User: My target is a tetratricopeptide repeat protein from the Alteromonas/Salinimonas group.

Target sequence: MMKSPALDPKHKQWLQVNPEIARKQRAELHNLAQQYQQAGQPEEAIIQAEKALDTAHAVIVALRNPQTSAQTISEDFIAYAALTIYLASRYAEADRQPAADALYEQNQQQLMALTPLYASEPELATLIHSVVQGLAKQPPANTVPGAAGLH

Starting minibinder: SSKRIKRYMLRIMEEMVEDMKSSGDVKNPDSKAMLRFMLRVLENLREQSPDDPDEELKERIREVIKEVKKLLN

Structure prediction before any mutation:
Amino acid sequence: MMKSPALDPKHKQWLQVNPEIARKQRAELHNLAQQYQQAGQPEEAIIQAEKALDTAHAVIVALRNPQTSAQTISEDFIAYAALTIYLASRYAEADRQPAADALYEQNQQQLMALTPLYASEPELATLIHSVVQGLAKQPPANTVPGAAGLH
Amino acid sequence: SSKRIKRYMLRIMEEMVEDMKSSGDVKNPDSKAMLRFMLRVLENLREQSPDDPDEELKERIREVIKEVKKLLN
């Protein structure tokens, strides 16, 4: 059974054609999720992070605007990956490890699905591949509270 | 041809490393997960560039990898 989408589908379609606004919303929602997390409100943090990630997805699937710089596009794919990692960590911290694992797999598949759209732009296809490899080799968020081993 | 993307990715990684260092909160699990992601991306960039004549780019990649590994330890 599929989860309810984090964003209203009509609003997500609007964000896809308004990517500058979507990038601002992506950052604002990520920051809001962090504020809820710091305030000890993890369920609210998850809700905002789910919206932030869905917003980041709208940005990377948006129609290619030839005026969008390669730097901005690179930042968009890194932001998508960062929000994937962030939300997976929120799921793991909430004792929802299967949701964290599914998110990593699902989002790697979403990134791989975008690669053919950039077949004529090998630099961007290579970027997407690098991000996928970065996500594919991470351990699950709770199998290595990995920072602990450093102290 | 792919050199421009490598430069943008490297700049993003360098900025993220500096942000993590200035925040001082590199020991939490979120930071470590992000650092591991960054390391994998950086190692992929390095492996794509073994014959690249741009020695400055290759040295910058190596330096950021070193910094990320230090923060992970």
């Amino acid at each position: 059974m599929m989860k309810s989408p984090a964003l209203d589908p009509k609003h997500k379609q609007w964000l896809q054609v308004n990517p500058e606004i979507a990038r601002k919303q992506r950052a604002e929602l990520h920051n809001l999720a962090q504020q809820y997390q710091q305030a000890g409100q993890p369920e609210e943090a998850i809700i905002q992070a789910e919206k932030a990630l869905d917003t980041a997805h709208a940005v990377i699937v948006a129609l290619r605007n030839p005026q969008t710089s390669a730097q901005t596009i690179s930042e968009d794919f890194i932001a998508y990956a960062a929000l994937t990692i962030y939300l997976a960590s929120r799921y793991a911290e909430a004792d929802r490890q299967p949701a964290a694992d599914a998110l990593y797999e699902q989002n790697q598949q979403q990134l791989m699905a975008l690669t053919p759209l950039y077949a004529s732009e090998p630099e961007l296809a290579t970027l997407i591949h690098s991000v996928v490899q970065g996500l594919a080799k991470q351990p699950p968020a709770n199998t290595v509270p990995g920072a602990a081993g450093l102290h | 041809s792919s050199k421009r993307i490598k430069r943008y990715m490297l700049r993003i990684m360098e900025e993220m490393v500096e942000d993590m260092k200035s925040s001082g909160d590199v020991k939490n699990p979120d930071s470590k997960a992000m650092l591991r992601f960054m390391l994998r991306v950086l190692e992929n960039l390095r492996e794509q560039s073994p014959d690249d004549p741009d020695e400055e780019l290759k040295e910058r990649i190596r330096e950021v990898i070193k910094e990320v590994k230090k923060l992970l330890n």

How does the binder sit?

Model: It lays two helices against a largely helical surface. On its first helix, I5, M9, I12 and M16 cover a patch around target I78 and L127. On its second, M34 and F37 meet hydrophobic side chains including target I85, while D30, R40, N44 and Q48 make polar contacts. All structures and binding outcomes here are computational estimates, not measurements.

Each step mutates the binder and is compared with the reference, the best design so far.

User: What does S1A do? S1 only grazes target E123.

Model: Predicted binding is essentially unchanged, so the reference stays. Alanine grazes the same residue, suggesting that the serine hydroxyl contributes little.

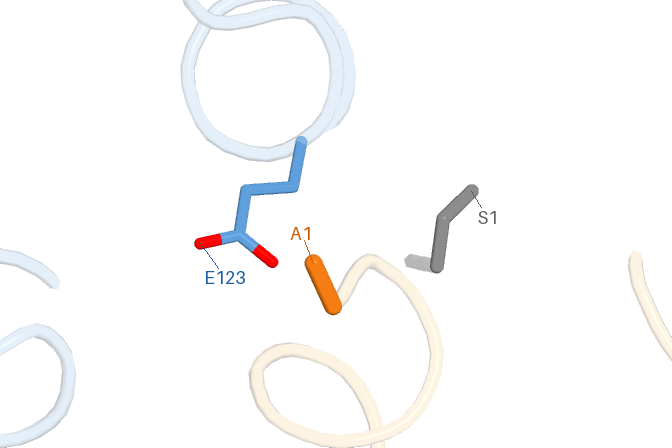
S1A beside target E123, with the old side chain gray, the new one orange and target residues blue. Throughout, dashed lines are the polar contacts of just the one model drawn; a bond that most other predictions lack is treated as absent in the text.

User: And N28L+D30R? N28 has no lasting contact, while D30 forms a salt bridge with target R90.

Model: The modelled interface deteriorates sharply. L28 remains out of contact, and R30 rests on target Y86, placing a positive charge near target R90. Trading attraction for repulsion is the likely cost, though the mutations are not separated.

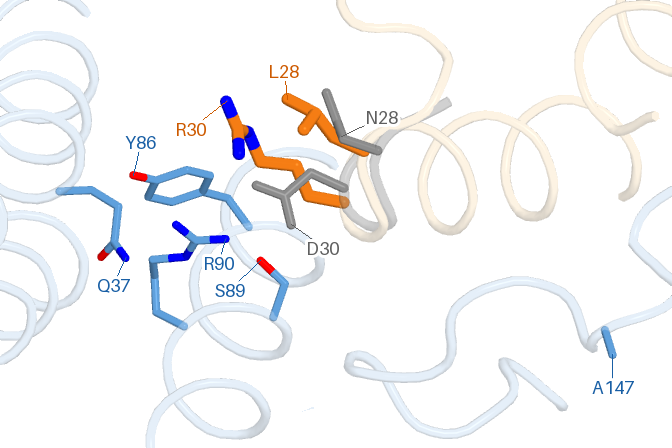
N28L+D30R, shown with target Q37, Y86, S89 and R90.

User: What about K32R? That lysine makes no consistent contact with the target.

Model: It is expected to enhance affinity, and K32R enters the reference. The arginine makes no consistent contact either, so the contacts do not explain the gain.

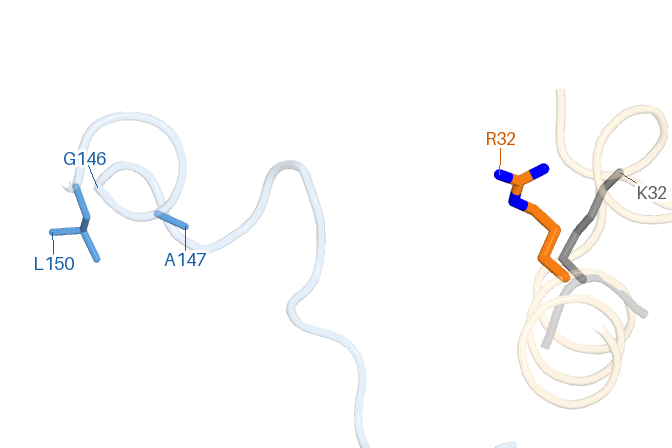
K32R with target G146, A147 and L150.

User: Next is I5L+Q48P. I5 lies against target E123 and L127, and Q48 hydrogen-bonds to target S130.

Model: This pair is predicted to bind much worse. L5 touches target A70, Q71, L124 and L127, P48 loses contact, and binder I12 leaves target S74 and I78. Proline may disturb the second helix, or leucine may shift the first.

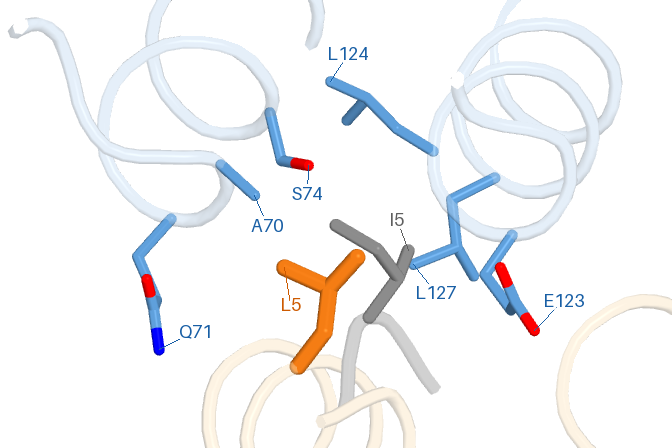
I5L with target A70, Q71, L124 and L127.

User: How does F37Y fare? F37 nestles among target I78, A81, I85, V131, G134 and L135.

Model: The calculation strongly disfavors it, and no reliable binding arrangement emerges. Tyrosine adds only a hydroxyl, which suggests that this nonpolar pocket has little room, or no partner, for that group.

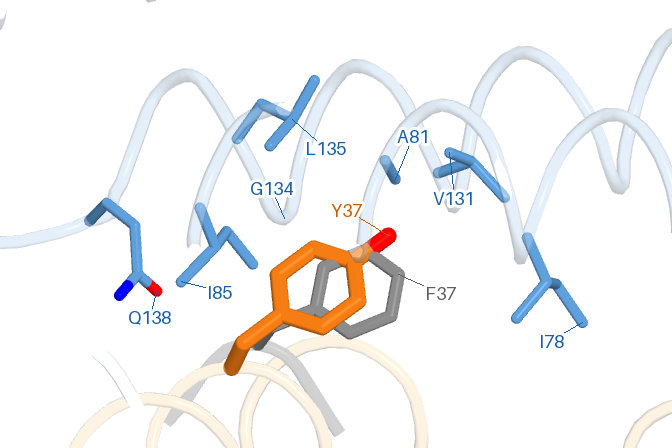
F37Y with target I78, A81, I85, V131 and L135.

User: And R40Q? In the reference, R40 hydrogen-bonds to the backbone of target G134 and A136 and touches target Q138.

Model: Expected affinity stays about level, and the mutation is not kept. Q40 lies along target Q133, G134 and K137, while binder A33 and N44 gain hydrogen bonds to target Q138 and Q133, respectively. These may offset the lost arginine bonds.

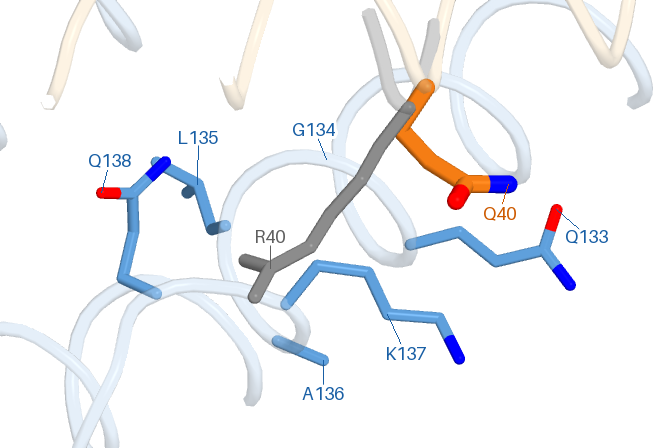
R40Q with target residues Q133 through Q138.

User: What happens with D30F+F37N? D30 pairs with target R90, near the like-charged target E93, and F37 fills the pocket.

Model: Binding is predicted to weaken greatly, and the binder cannot be placed with confidence. Losing the salt bridge or putting a small amide in the hydrophobic pocket could each be responsible.

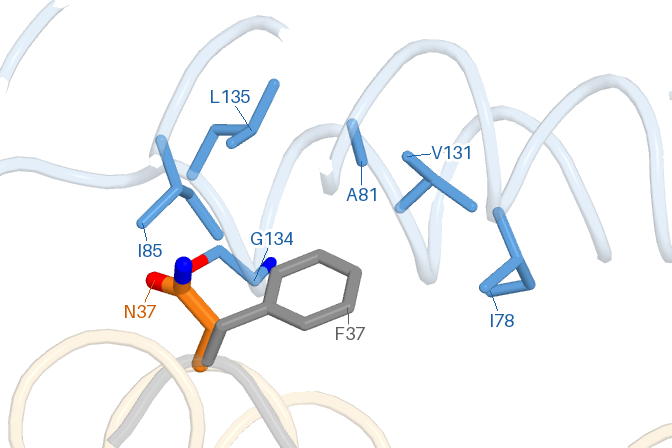
F37N, with the variant laid onto the earlier design's pose, among target I78, I85, V131 and L135.

User: What about F37W, in that same pocket around target I85 and V131?

Model: It is expected to reduce affinity substantially. Tryptophan touches the same pocket residues, but binder M9 loses target I78, and binder N44 and Q48 lose their hydrogen bonds to target S130. The bulkier ring probably pushes neighboring parts of the interface out of position.

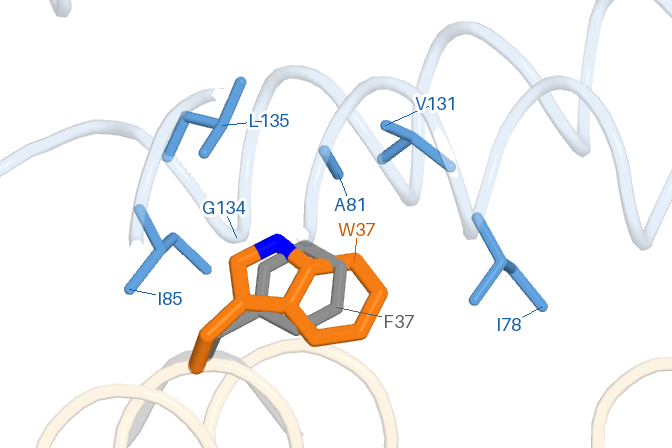
F37W with target I78, A81, I85, V131 and L135.

User: And M9E? The methionine rests on target I78 and L127.

Model: The modelled interface becomes much poorer. E9 keeps only target L127, and binder F37 also loses target I78. A carboxylate is costly to bury, so it likely suits this greasy patch poorly.

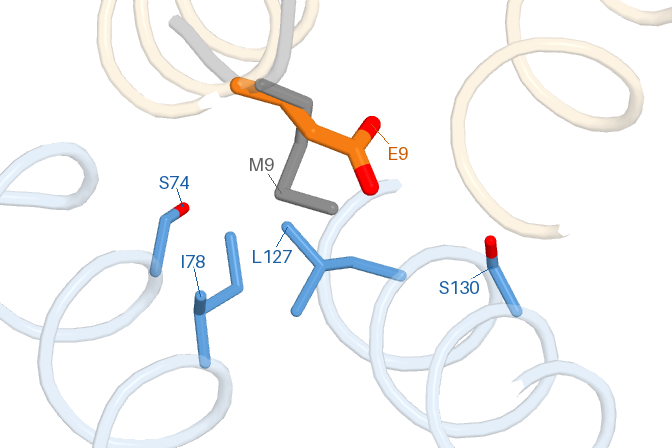
M9E with target S74, I78, L127 and S130.

User: Next is D30L+N44D. D30 pairs with target R90, while N44 hydrogen-bonds to target S130 and touches target Q133.

Model: The pair is heavily disfavored by the calculation, with no trustworthy placement. Leucine cannot form the salt bridge, and aspartate lacks asparagine's side-chain hydrogen-bond donor. Either could matter.

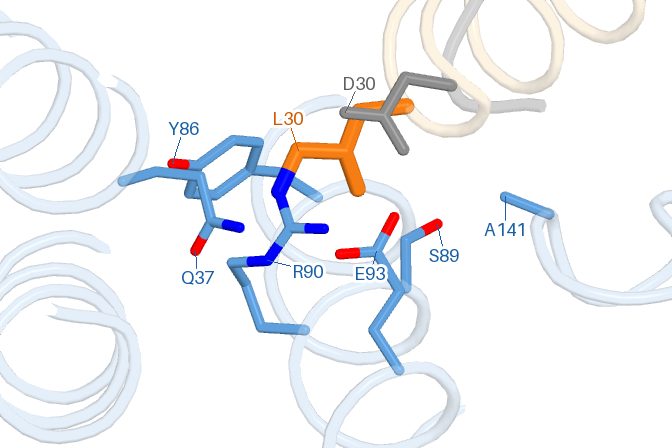
D30L with target Q37, Y86, R90 and E93.

User: How about I5Y+F37Y? I5 contacts target E123 and L127, and F37 sits in its pocket.

Model: This design is predicted to bind far worse. Y5 spreads onto target A70, I73 and L124, but Y37 lacks phenylalanine's contacts with target I78 and V131. F37Y was strongly disfavored alone, so it could account for the result, leaving I5Y's effect unknown.

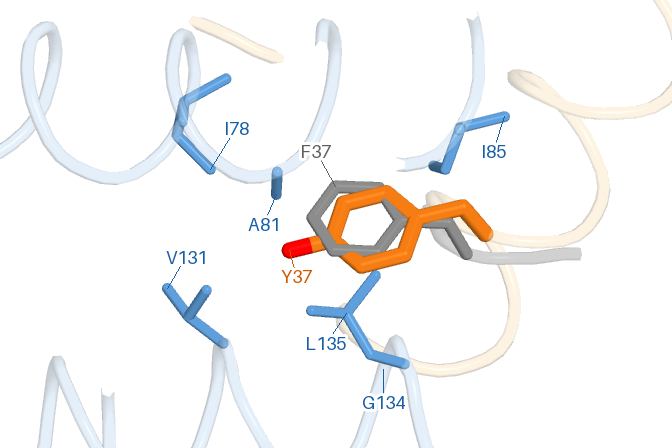
F37Y with target I78, I85, V131 and L135.

User: And S1E+L45R? S1 brushes target E123, and L45 brushes target S130.

Model: Together they are predicted to weaken binding. E1 skims target A70, while R45 forms a salt bridge with target E123 and touches target T126 and S130. These contacts do not explain the decline, but they show that a new salt bridge need not improve a design.

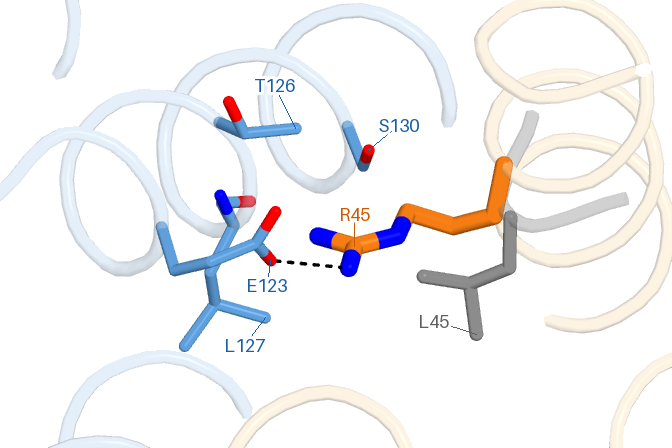
L45R with target E123, T126, L127 and S130.

User: What does I5L+M34F do? I5 meets target E123 and L127, and M34 meets target A82 and I85.

Model: Expected affinity falls steeply. L5 adds target A70 and L124, but F34 loses target I85, perhaps because a rigid ring cannot follow methionine's path. As in the earlier I5L pair, binder Y8 leaves target A70 and binder I12 leaves target S74, so leucine may share the blame.

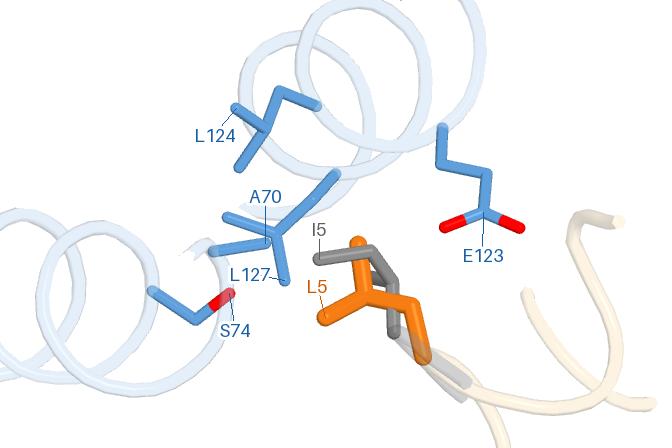
I5L with target A70, S74, E123, L124 and L127.

User: What about I12V+F37E? I12 lies on target S74, E75 and I78, and F37 occupies the pocket.

Model: The calculation disfavors this by a wide margin and finds no dependable arrangement. A charge in the nonpolar pocket is the likelier cause, though the shorter valine is not assessed separately.

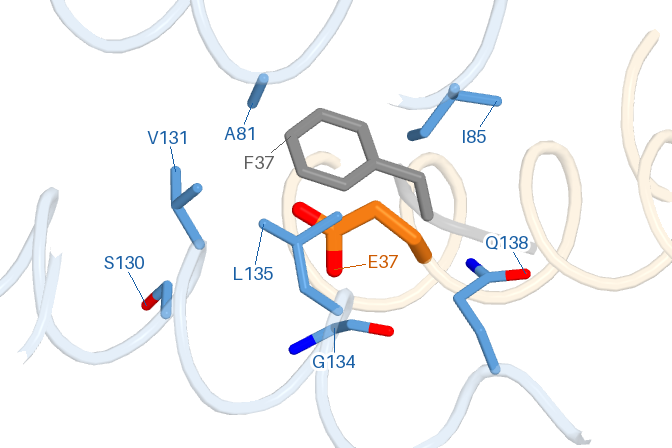
F37E with target A81, I85, V131 and L135.

User: And R40H+N44Q? R40 bonds to the backbone of target G134 and A136, and N44 to target S130.

Model: The modelled interface deteriorates. H40 touches only target K137, and Q44 stays against target S130 and Q133 without the hydrogen bond. Lost polar contacts at either position may explain it.

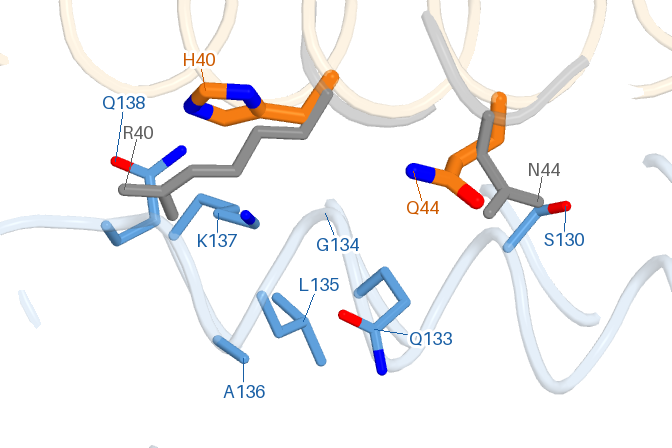
R40H+N44Q with target S130 and Q133 through Q138.

User: How does R40L compare, starting from the same arginine contacts with target G134, A136 and Q138?

Model: It is predicted to weaken binding considerably. L40 touches only target G134, and its side chain cannot hydrogen-bond. Since glutamine was tolerated, this spot seems to prefer a long, flexible, polar residue, without needing a charge.

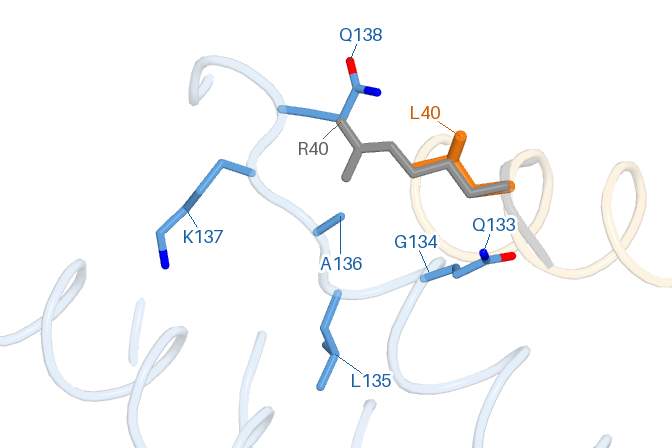
R40L with target G134, A136, K137 and Q138.

User: Next is I5V+F37L. I5 sits against target E123 and L127, and F37 within the pocket.

Model: Predicted binding is far poorer, and the binder's placement is uncertain. Both residues stay hydrophobic but shrink. Leucine may underfill the pocket, although valine could also contribute.

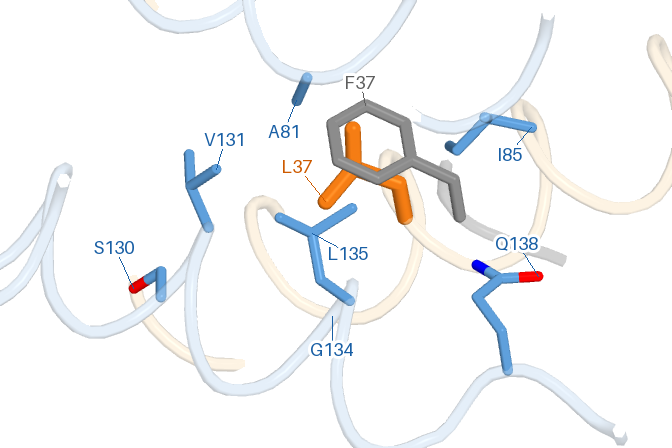
F37L with target A81, I85, V131 and L135.

User: What about Y8A+N44H? Y8 lies on target A70 and Q71, while N44 bonds to target S130 and touches target Q133.

Model: The modelled interface improves, and both mutations join K32R in the reference. A8 retains target A70. H44 keeps asparagine's contacts, including the hydrogen bond, and adds target H129. Binder M9 gains target S74, although binder Q48 loses its bond to target S130. Histidine may cover more surface, or removing tyrosine may let the first helix settle, but neither can be credited alone.

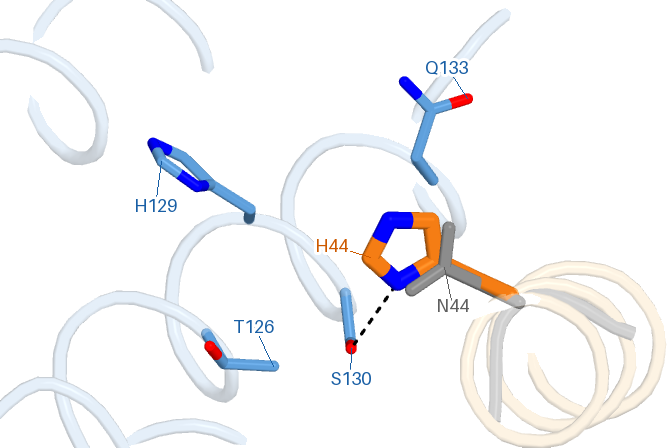
N44H with target T126, H129, S130 and Q133.

User: And M9L? M9 now touches target S74, I78 and L127.

Model: The calculation shows no real preference, so methionine stays. L9 keeps target I78 and L127 but loses target S74, while binder M13 gains target I78. Together with M9E, this suggests that hydrophobic character matters more here than exact shape.

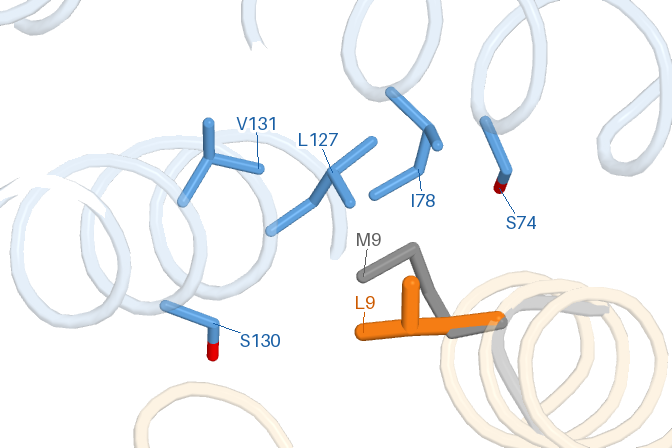
M9L with target S74, I78, L127 and V131.

User: Which design is best overall?

Model: The one carrying Y8A+K32R+N44H. It is predicted to bind much better than the starting design, with a confidently modelled interface.

Final sequence: SSKRIKRAMLRIMEEMVEDMKSSGDVKNPDSRAMLRFMLRVLEHLREQSPDDPDEELKERIREVIKEVKKLLN

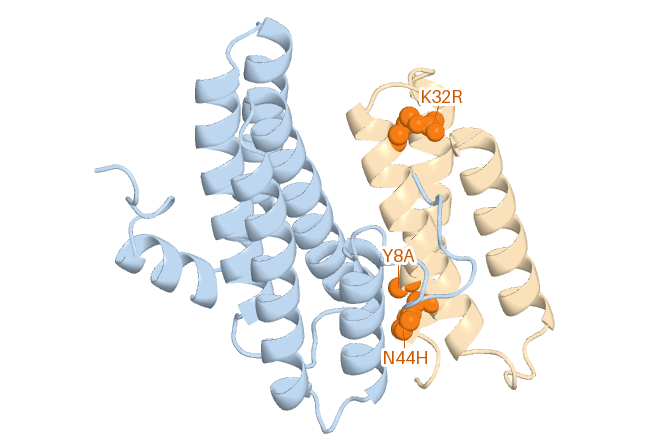
The final complex, with the target pale blue, the binder pale orange and side chains that differ from the start as orange spheres.

User: So what does this target want from a binder?

Model: The predictions favor phenylalanine at binder position 37, in the pocket lined by target I78, A81, I85, V131, G134 and L135. Tyrosine and tryptophan are disfavored alone, and smaller or charged replacements within pairs.

They also favor a hydrophobic face around that anchor, with methionine or leucine at binder position 9, against target I78 and L127. Binder I5, I12, M16 and M34 complete it, though M16 is never varied and the others change only in pairs.

At the polar edges, the favored design has binder D30 opposite target R90, and every pair replacing that aspartate is disfavored. Binder position 40 takes arginine or glutamine near target G134. Histidine at 44, bonded to target S130, is favored together with alanine at 8, and arginine at 32 is favored for unclear reasons.

The predictions argue against a negative charge at binder position 9, leucine at 40 and any change at 37. Less firmly, they argue against a positive charge facing target R90 and proline in the second helix.